# A nanobody against single-stranded DNA-binding protein, change by change

Let's begin with a tryptophan. It sits in a loop at the very start of our target, single-stranded DNA-binding protein, and belongs to a site built mostly from strands, with a stretch of helix alongside.

Here is the target: MWGQTLQIGHIGEPEARTNGSGKTYVRFGINMAKKSGDEPMWLNCILGGRFAEVMKDRLKRGQLVFVEGELSFRKADNGTVYTNLMVDTCRILRDPRSAGAADDGDDKVEFPF

And here is the starting nanobody: EVQLVESGGGLVQPGGSLRLSCAASGFLSSIRRLSWVRQAPGKGLEWVATINLVFGLPDYVDSVQGRFTISRDNAKKSLYLQMNSLRAEDTAVYYCARILKNFEDDTIEVPKRGQGTLVTVSS

Predicted structure:
Amino acid sequence: MWGQTLQIGHIGEPEARTNGSGKTYVRFGINMAKKSGDEPMWLNCILGGRFAEVMKDRLKRGQLVFVEGELSFRKADNGTVYTNLMVDTCRILRDPRSAGAADDGDDKVEFPF
Amino acid sequence: EVQLVESGGGLVQPGGSLRLSCAASGFLSSIRRLSWVRQAPGKGLEWVATINLVFGLPDYVDSVQGRFTISRDNAKKSLYLQMNSLRAEDTAVYYCARILKNFEDDTIEVPKRGQGTLVTVSS
């Protein structure tokens, strides 16, 4: 099965981890909820390779990001299927809003590209 | 359907060089990355290198970093692996492949690969 997934969304708390080979990777969720106020629908993202060394210090909870990658499906012993997006490209589009700031406009989304 | 055909393997002395080629054909428009993987005698598959076909961004396993160079030619639908400073431990069948690498445990899934080309590094 061949495919590429592109997603824009706000991320949860990123976690930098080290695998058994000593390589850094970053885990984070991207919220796929369709509407503000809906329950969050998290897609797990894994960012690895040399790019992870850069991004581990730049990714922060609440950022709006663009990701592109391939879905990986793993079946646990109990039959549960876990889905991860193995990220090829990650671009930070916007930092999180300041705590306590009033949202007095419709939208403060900026696309720096 | 994508087809991948490797060539360029052979016998080479330690310290020598080889250039592997992979011809890709068929439906290619959805492929963002291609990889080289290898299998040494009696061992499992090992990831060697990956290149993003759109941006040309390469990545390598540590044991080959600085010695191997992955590249592509989109017009010729070809993937290359320039292997320099070859060592006996580089002896393996090399495959051009589409892979999914699990960065958490370094395991790989290889949903598509060619038939392979043998590289033997021996005195």

Numbering runs sequentially along each chain, not by an antibody scheme. Our tryptophan is the target's Trp2, and the binder's Ile31 and Arg98 rest against it. The binder's CDR1 arginines meet the target's acidic Glu68, Glu70 and Asp88, while CDR2 faces Arg50 and CDR3 covers Tyr25 and Ile46.

Every structure and outcome here is computed, with no laboratory measurement behind it. Each round starts from the best design so far, which I call the working design.

## Round 1: Phe55Tyr

Phe55Tyr, compared with the starting design, is predicted to enhance affinity. This CDR2 phenylalanine only grazes the target's Thr89. Tyrosine settles against Thr89 and Phe51 and hydrogen-bonds to the backbone of Cys90, so its added hydroxyl probably anchors the ring. We carry Tyr55 forward.

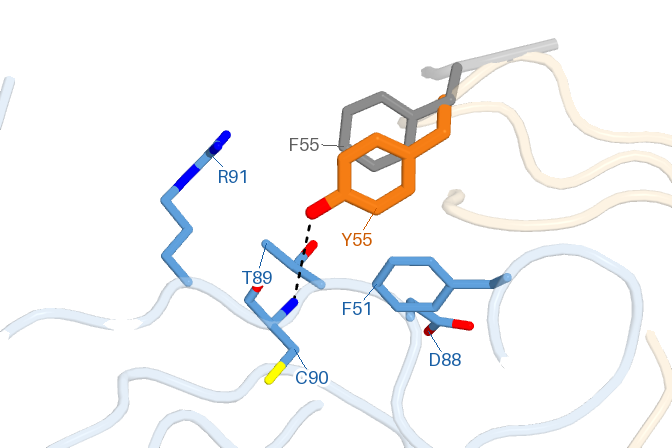
Phe55Tyr near target Phe51, Thr89 and Cys90, with the old binder overlaid on the new pose, the old side chain gray, the new one orange and target residues blue. Throughout, dashed lines are the polar contacts of just the one model drawn; the description keeps to bonds found in a majority of the models.

## Round 2: Glu104Lys

The Glu104Lys variant is expected to keep about the same affinity. In CDR3, the glutamate forms salt bridges with the target's Arg27 and Arg74. Lysine gives these up and brings a like charge near Arg27, yet still leans on Tyr25. Apparently those bridges contribute little. We keep Glu104.

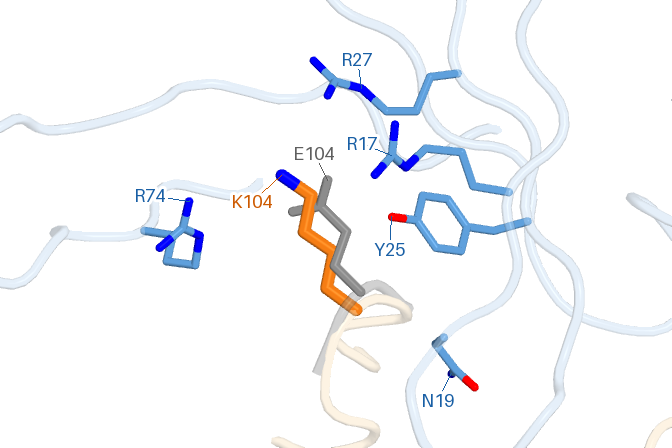
Glu104Lys near target Tyr25, Arg27 and Arg74.

## Round 3: Arg32Tyr

Variant Arg32Tyr behaves in the model as a compromised binder. This CDR1 arginine pairs with the target's Glu68 and lies against Asp88, whereas tyrosine finds no lasting partner. The acidic patch seems to want a positive charge, and Arg32 stays.

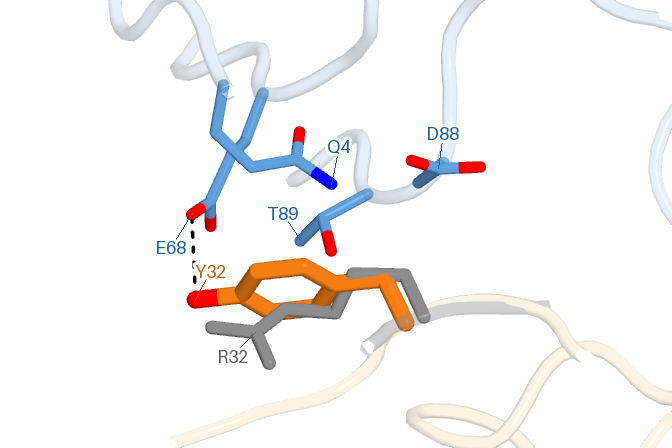
Arg32Tyr near target Glu68 and Asp88.

## Round 4: Ser30Gly

Ser30Gly appears to have little effect on predicted binding. The CDR1 serine touches the target's Trp2, while glycine merely brushes Gln4. That small contact looks dispensable, but with nothing gained we keep serine.

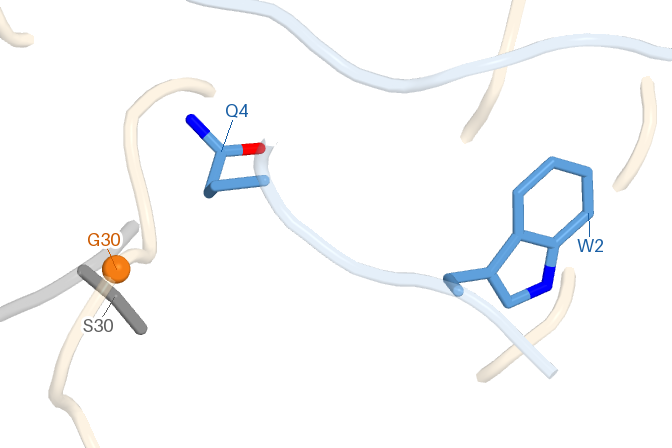
Ser30Gly beside target Trp2 and Gln4.

## Round 5: Leu57Thr and Glu104Arg

Assuming the binder acquires Leu57Thr and Glu104Arg, the complex is predicted to be less stable. Beforehand, Leu57 in CDR2 rests on the target's Arg50 and Phe51, and Glu104 pairs with target arginines. The variant cannot be placed reliably, so we have no new contacts to read. Since lysine is tolerated at 104, I suspect the smaller, more polar threonine, but neither change is tested alone. We take neither.

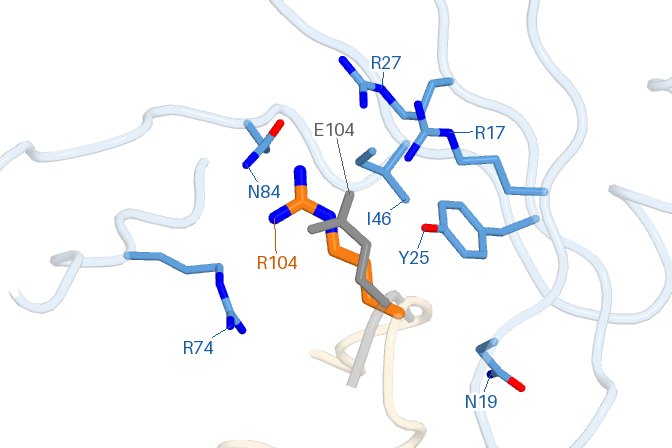
Glu104Arg near target Tyr25, Arg27 and Arg74.

## Round 6: Asn52His and Glu104Met

Together, Asn52His and Glu104Met are predicted to preserve affinity. In CDR2, histidine loses the asparagine's hydrogen bond to the target's Asp88 backbone, and the binder's Tyr55 lets go of Phe51 and Cys90. Methionine trades the glutamate's salt bridges for contact with the target's Ile46, keeping Tyr25. Losses and gains may cancel. The working design stands.

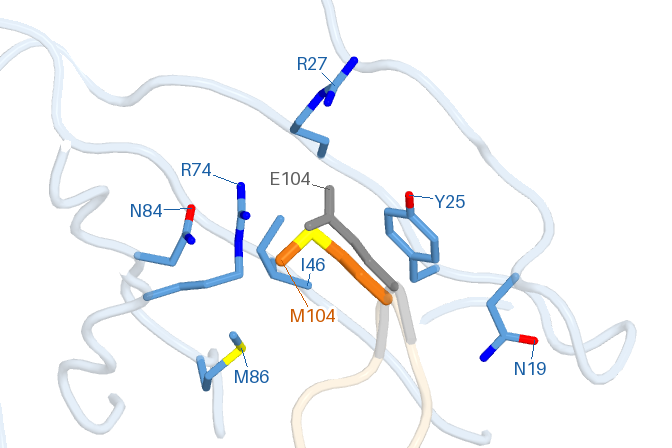
Glu104Met near target Tyr25, Arg27 and Ile46.

## Round 7: Arg33Tyr

The Arg33Tyr variant is expected to lose a great deal of affinity. Arg33, in CDR1, lies against the target's Asp88 and forms a salt bridge with it. With tyrosine, no trustworthy arrangement emerges, plausibly because a neutral ring cannot replace that charge pair. We keep arginine.

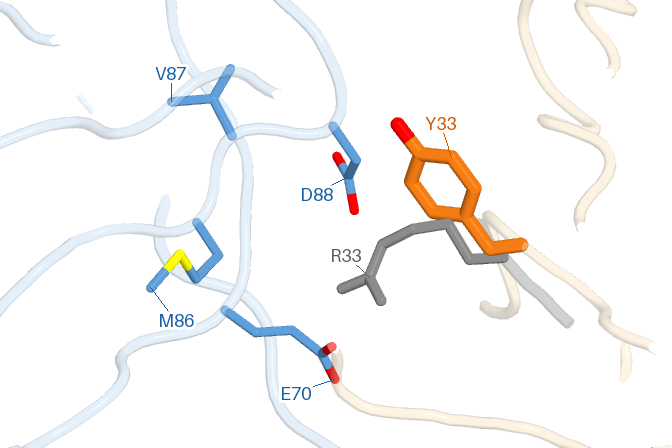
Arg33Tyr near target Glu70, Met86 and Asp88.

## Round 8: Arg33Glu

Variant Arg33Glu is modelled as a severely compromised binder. Its placement is again uncertain, but swapping Asp88's partner for an acid would presumably turn attraction to the target into repulsion. Both replacements point to a need for positive charge, and Arg33 remains.

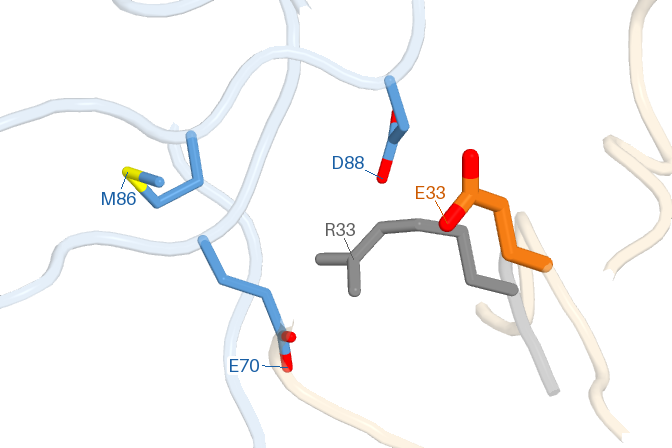
Arg33Glu near target Glu70, Met86 and Asp88.

## Round 9: Phe103Ile

Phe103Ile appears to leave computed binding about where it is. This CDR3 phenylalanine covers the target's Tyr25, Ile46, Gly48 and Met86. Isoleucine retains Tyr25 and Ile46, plus the hydrogen bond from its own backbone to Asn19, which seems enough to match the ring. We stay with phenylalanine.

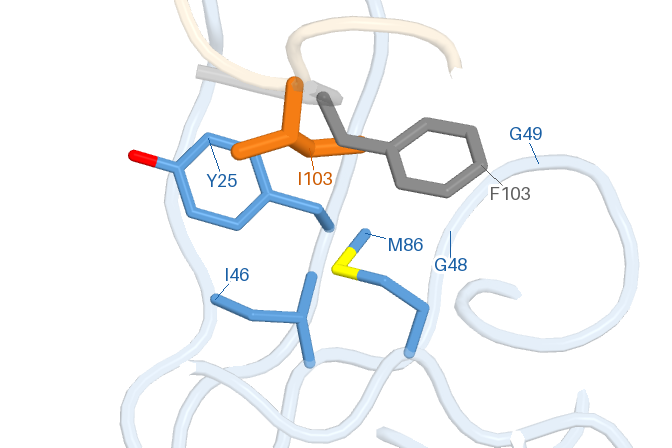
Phe103Ile near target Tyr25, Ile46, Gly48 and Met86.

## Round 10: Pro58Asn and Leu100Phe

If the binder acquires Pro58Asn and Leu100Phe, we expect a complex about as stable as before. In CDR2, proline hardly reaches the target's Arg50, while the asparagine's backbone hydrogen-bonds to it. In CDR3, leucine contacts the target's Glu70, Ser72 and Met86, and phenylalanine keeps only Glu70. The whole binder also shifts, so individual effects are hard to separate. Neither change is kept.

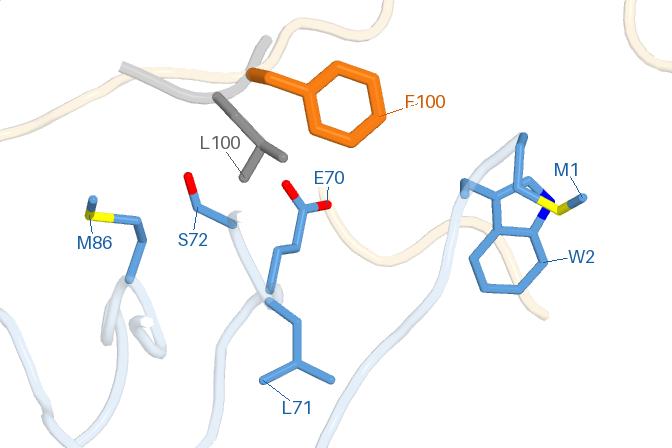
Leu100Phe near target Glu70, Ser72 and Met86.

## Round 11: Leu100Lys

Leu100Lys, compared with the working design, is predicted to preserve affinity. Lysine leaves the leucine's partners and lies against the target's Trp2. Notice that it forms no salt bridge with Glu70: a nearby opposite charge does not guarantee a pair. Leu100 stays.

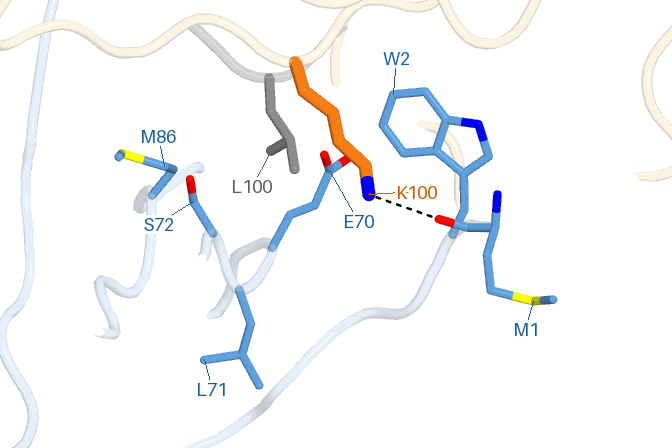
Leu100Lys near target Trp2, Glu70 and Met86.

## Round 12: Phe103Trp

The Phe103Trp variant is predicted to gain a great deal of affinity. The backbone bond to the target's Asn19 and the contact with Gly48 persist, but the ring exchanges Tyr25, Ile46 and Met86 for Lys23 and Gly49. Glycines leave the backbone exposed, which may suit a broad, flat indole. Elsewhere, the binder's Asn102 picks up Met86, and its Asp59 settles against Arg50. Trp103 joins the working design.

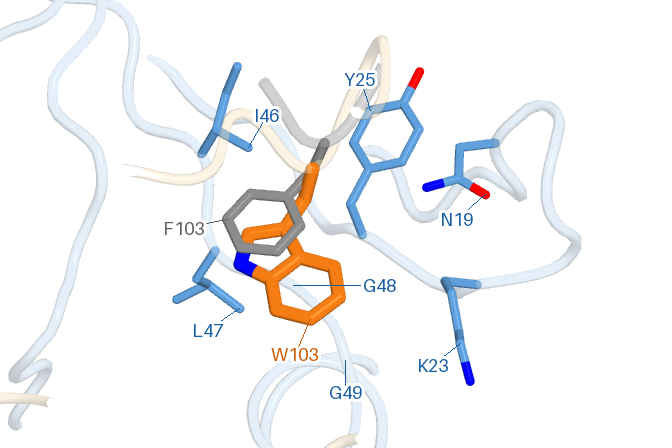
Phe103Trp near target Asn19, Lys23, Gly48 and Gly49.

## Round 13: Asn52Tyr

Variant Asn52Tyr behaves as a weaker binder in the prediction. Tyrosine presses on the target's Phe51 and Asp88 but forfeits the hydrogen bond to Asp88's backbone. The histidine variant also lacks that bond at no net cost, so tyrosine's bulk may be the trouble, especially as several CDR3 contacts lapse. We keep Asn52.

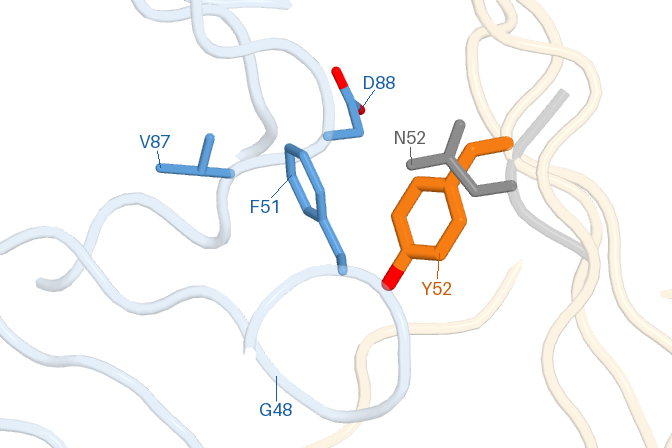
Asn52Tyr near target Phe51 and Asp88.

## Round 14: Asp105Ser

Asp105Ser appears to make little difference to modelled binding. The CDR3 aspartate forms a salt bridge with the target's Arg74, and serine holds on to nothing. Once more, a charge pair on this side of the site looks expendable. The working design is unchanged.

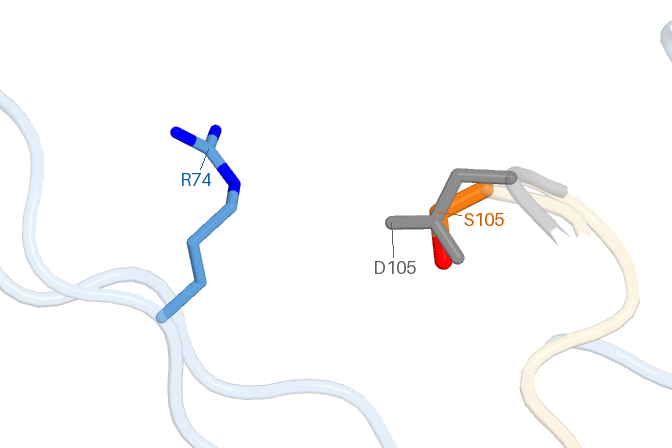
Asp105Ser beside target Arg74.

## Round 15: Trp103His

Assuming the binder acquires Trp103His, the complex is expected to be less stable. Histidine keeps the target's Asn19 and Gly48 but falls back from Lys23 and Gly49 to Tyr25 and Ile46. The smaller ring probably lacks tryptophan's reach. Trp103 stays.

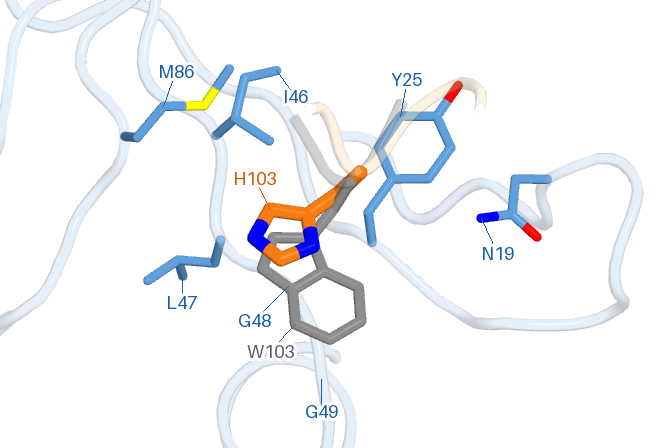
Trp103His near target Tyr25, Ile46 and Gly48.

## Round 16: Trp103Asn and Glu109Gln

Trp103Asn with Glu109Gln is predicted to reduce affinity sharply. Asparagine retains the backbone bond to the target's Asn19 but rests only on Gly48. Further along CDR3, glutamine loses the glutamate's faint touch on the target's Ser72. This pair alone cannot tell us which change matters, and we adopt neither.

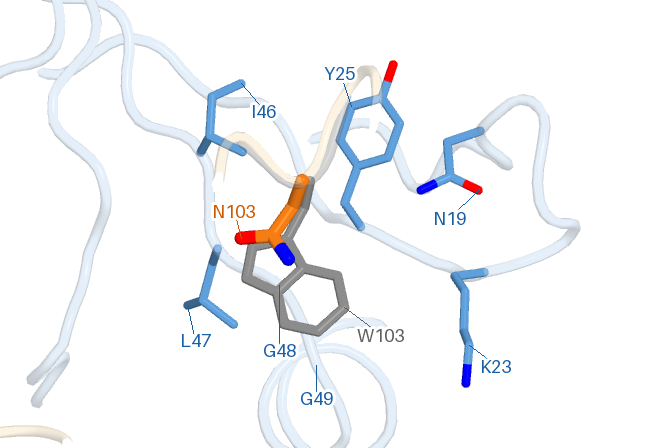
Trp103Asn near target Asn19, Lys23, Gly48 and Gly49.

## Round 17: Trp103Asn

The lone Trp103Asn variant is also expected to lose much of its affinity, so the large drop does not require Glu109Gln. Asparagine touches the target's Tyr25 and Gly48 but misses Lys23 and Gly49. With the Asn19 bond intact, the likely cause is the missing ring surface. We keep tryptophan.

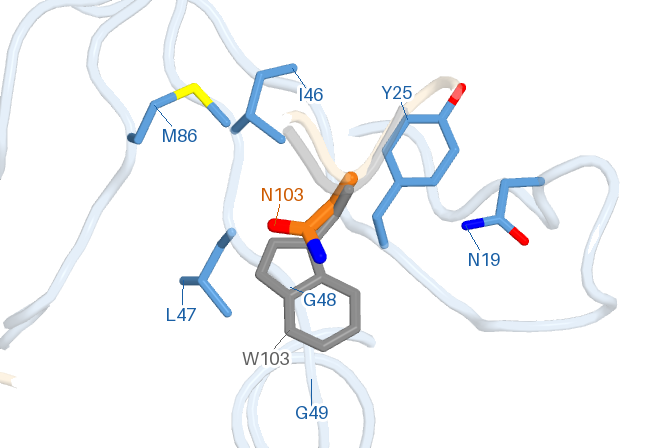
Trp103Asn near target Asn19, Tyr25 and Gly48.

## Round 18: Leu57Tyr and Pro58Val

The variant with Leu57Tyr and Pro58Val behaves in the model as an improved binder. Tyrosine keeps the leucine's contacts with the target's Arg50 and Phe51 and extends along that helix to Val54. Valine at 58, like proline, only skims Arg50, while the binder's own Val54 now meets the target's Thr89. Wider coverage of the helix is a plausible explanation, but the changes come together and share the credit. We carry both forward.

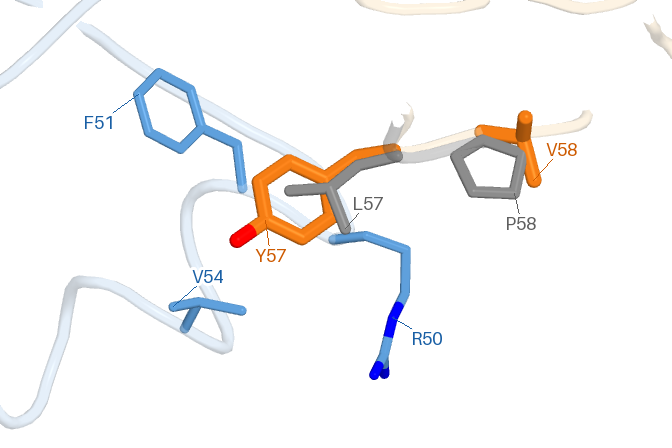
Leu57Tyr and Pro58Val near target Arg50, Phe51 and Val54.

## What this target wants

The best design overall combines Phe55Tyr, Leu57Tyr, Pro58Val and Phe103Trp. Its interface is modelled with confidence, and it is predicted to bind far better than the start.

Here is its sequence: EVQLVESGGGLVQPGGSLRLSCAASGFLSSIRRLSWVRQAPGKGLEWVATINLVYGYVDYVDSVQGRFTISRDNAKKSLYLQMNSLRAEDTAVYYCARILKNWEDDTIEVPKRGQGTLVTVSS

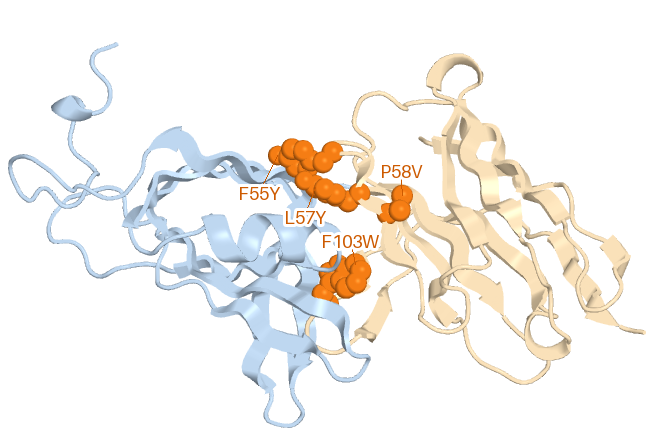
The whole final complex, with the target pale blue, the binder pale orange and the side chains that differ from the start as orange spheres.

So what should you take away? The predictions favor arginines at binder positions 32 and especially 33, facing the target's Glu68, Glu70 and Asp88. They favor tryptophan at 103, spanning the target's Lys23, Gly48 and Gly49. In CDR2, they favor a compact Asn52 and an aromatic Tyr55, each hydrogen-bonded to target backbone, along with Tyr57 on the helix, accompanied by Val58.

Binder positions 30, 100, 104 and 105 look more forgiving, even where a salt bridge is lost. What the predictions advise against is stripping the charge from the CDR1 arginines, crowding position 52 with tyrosine, combining Thr57 with Arg104, or putting a smaller polar residue in place of Trp103.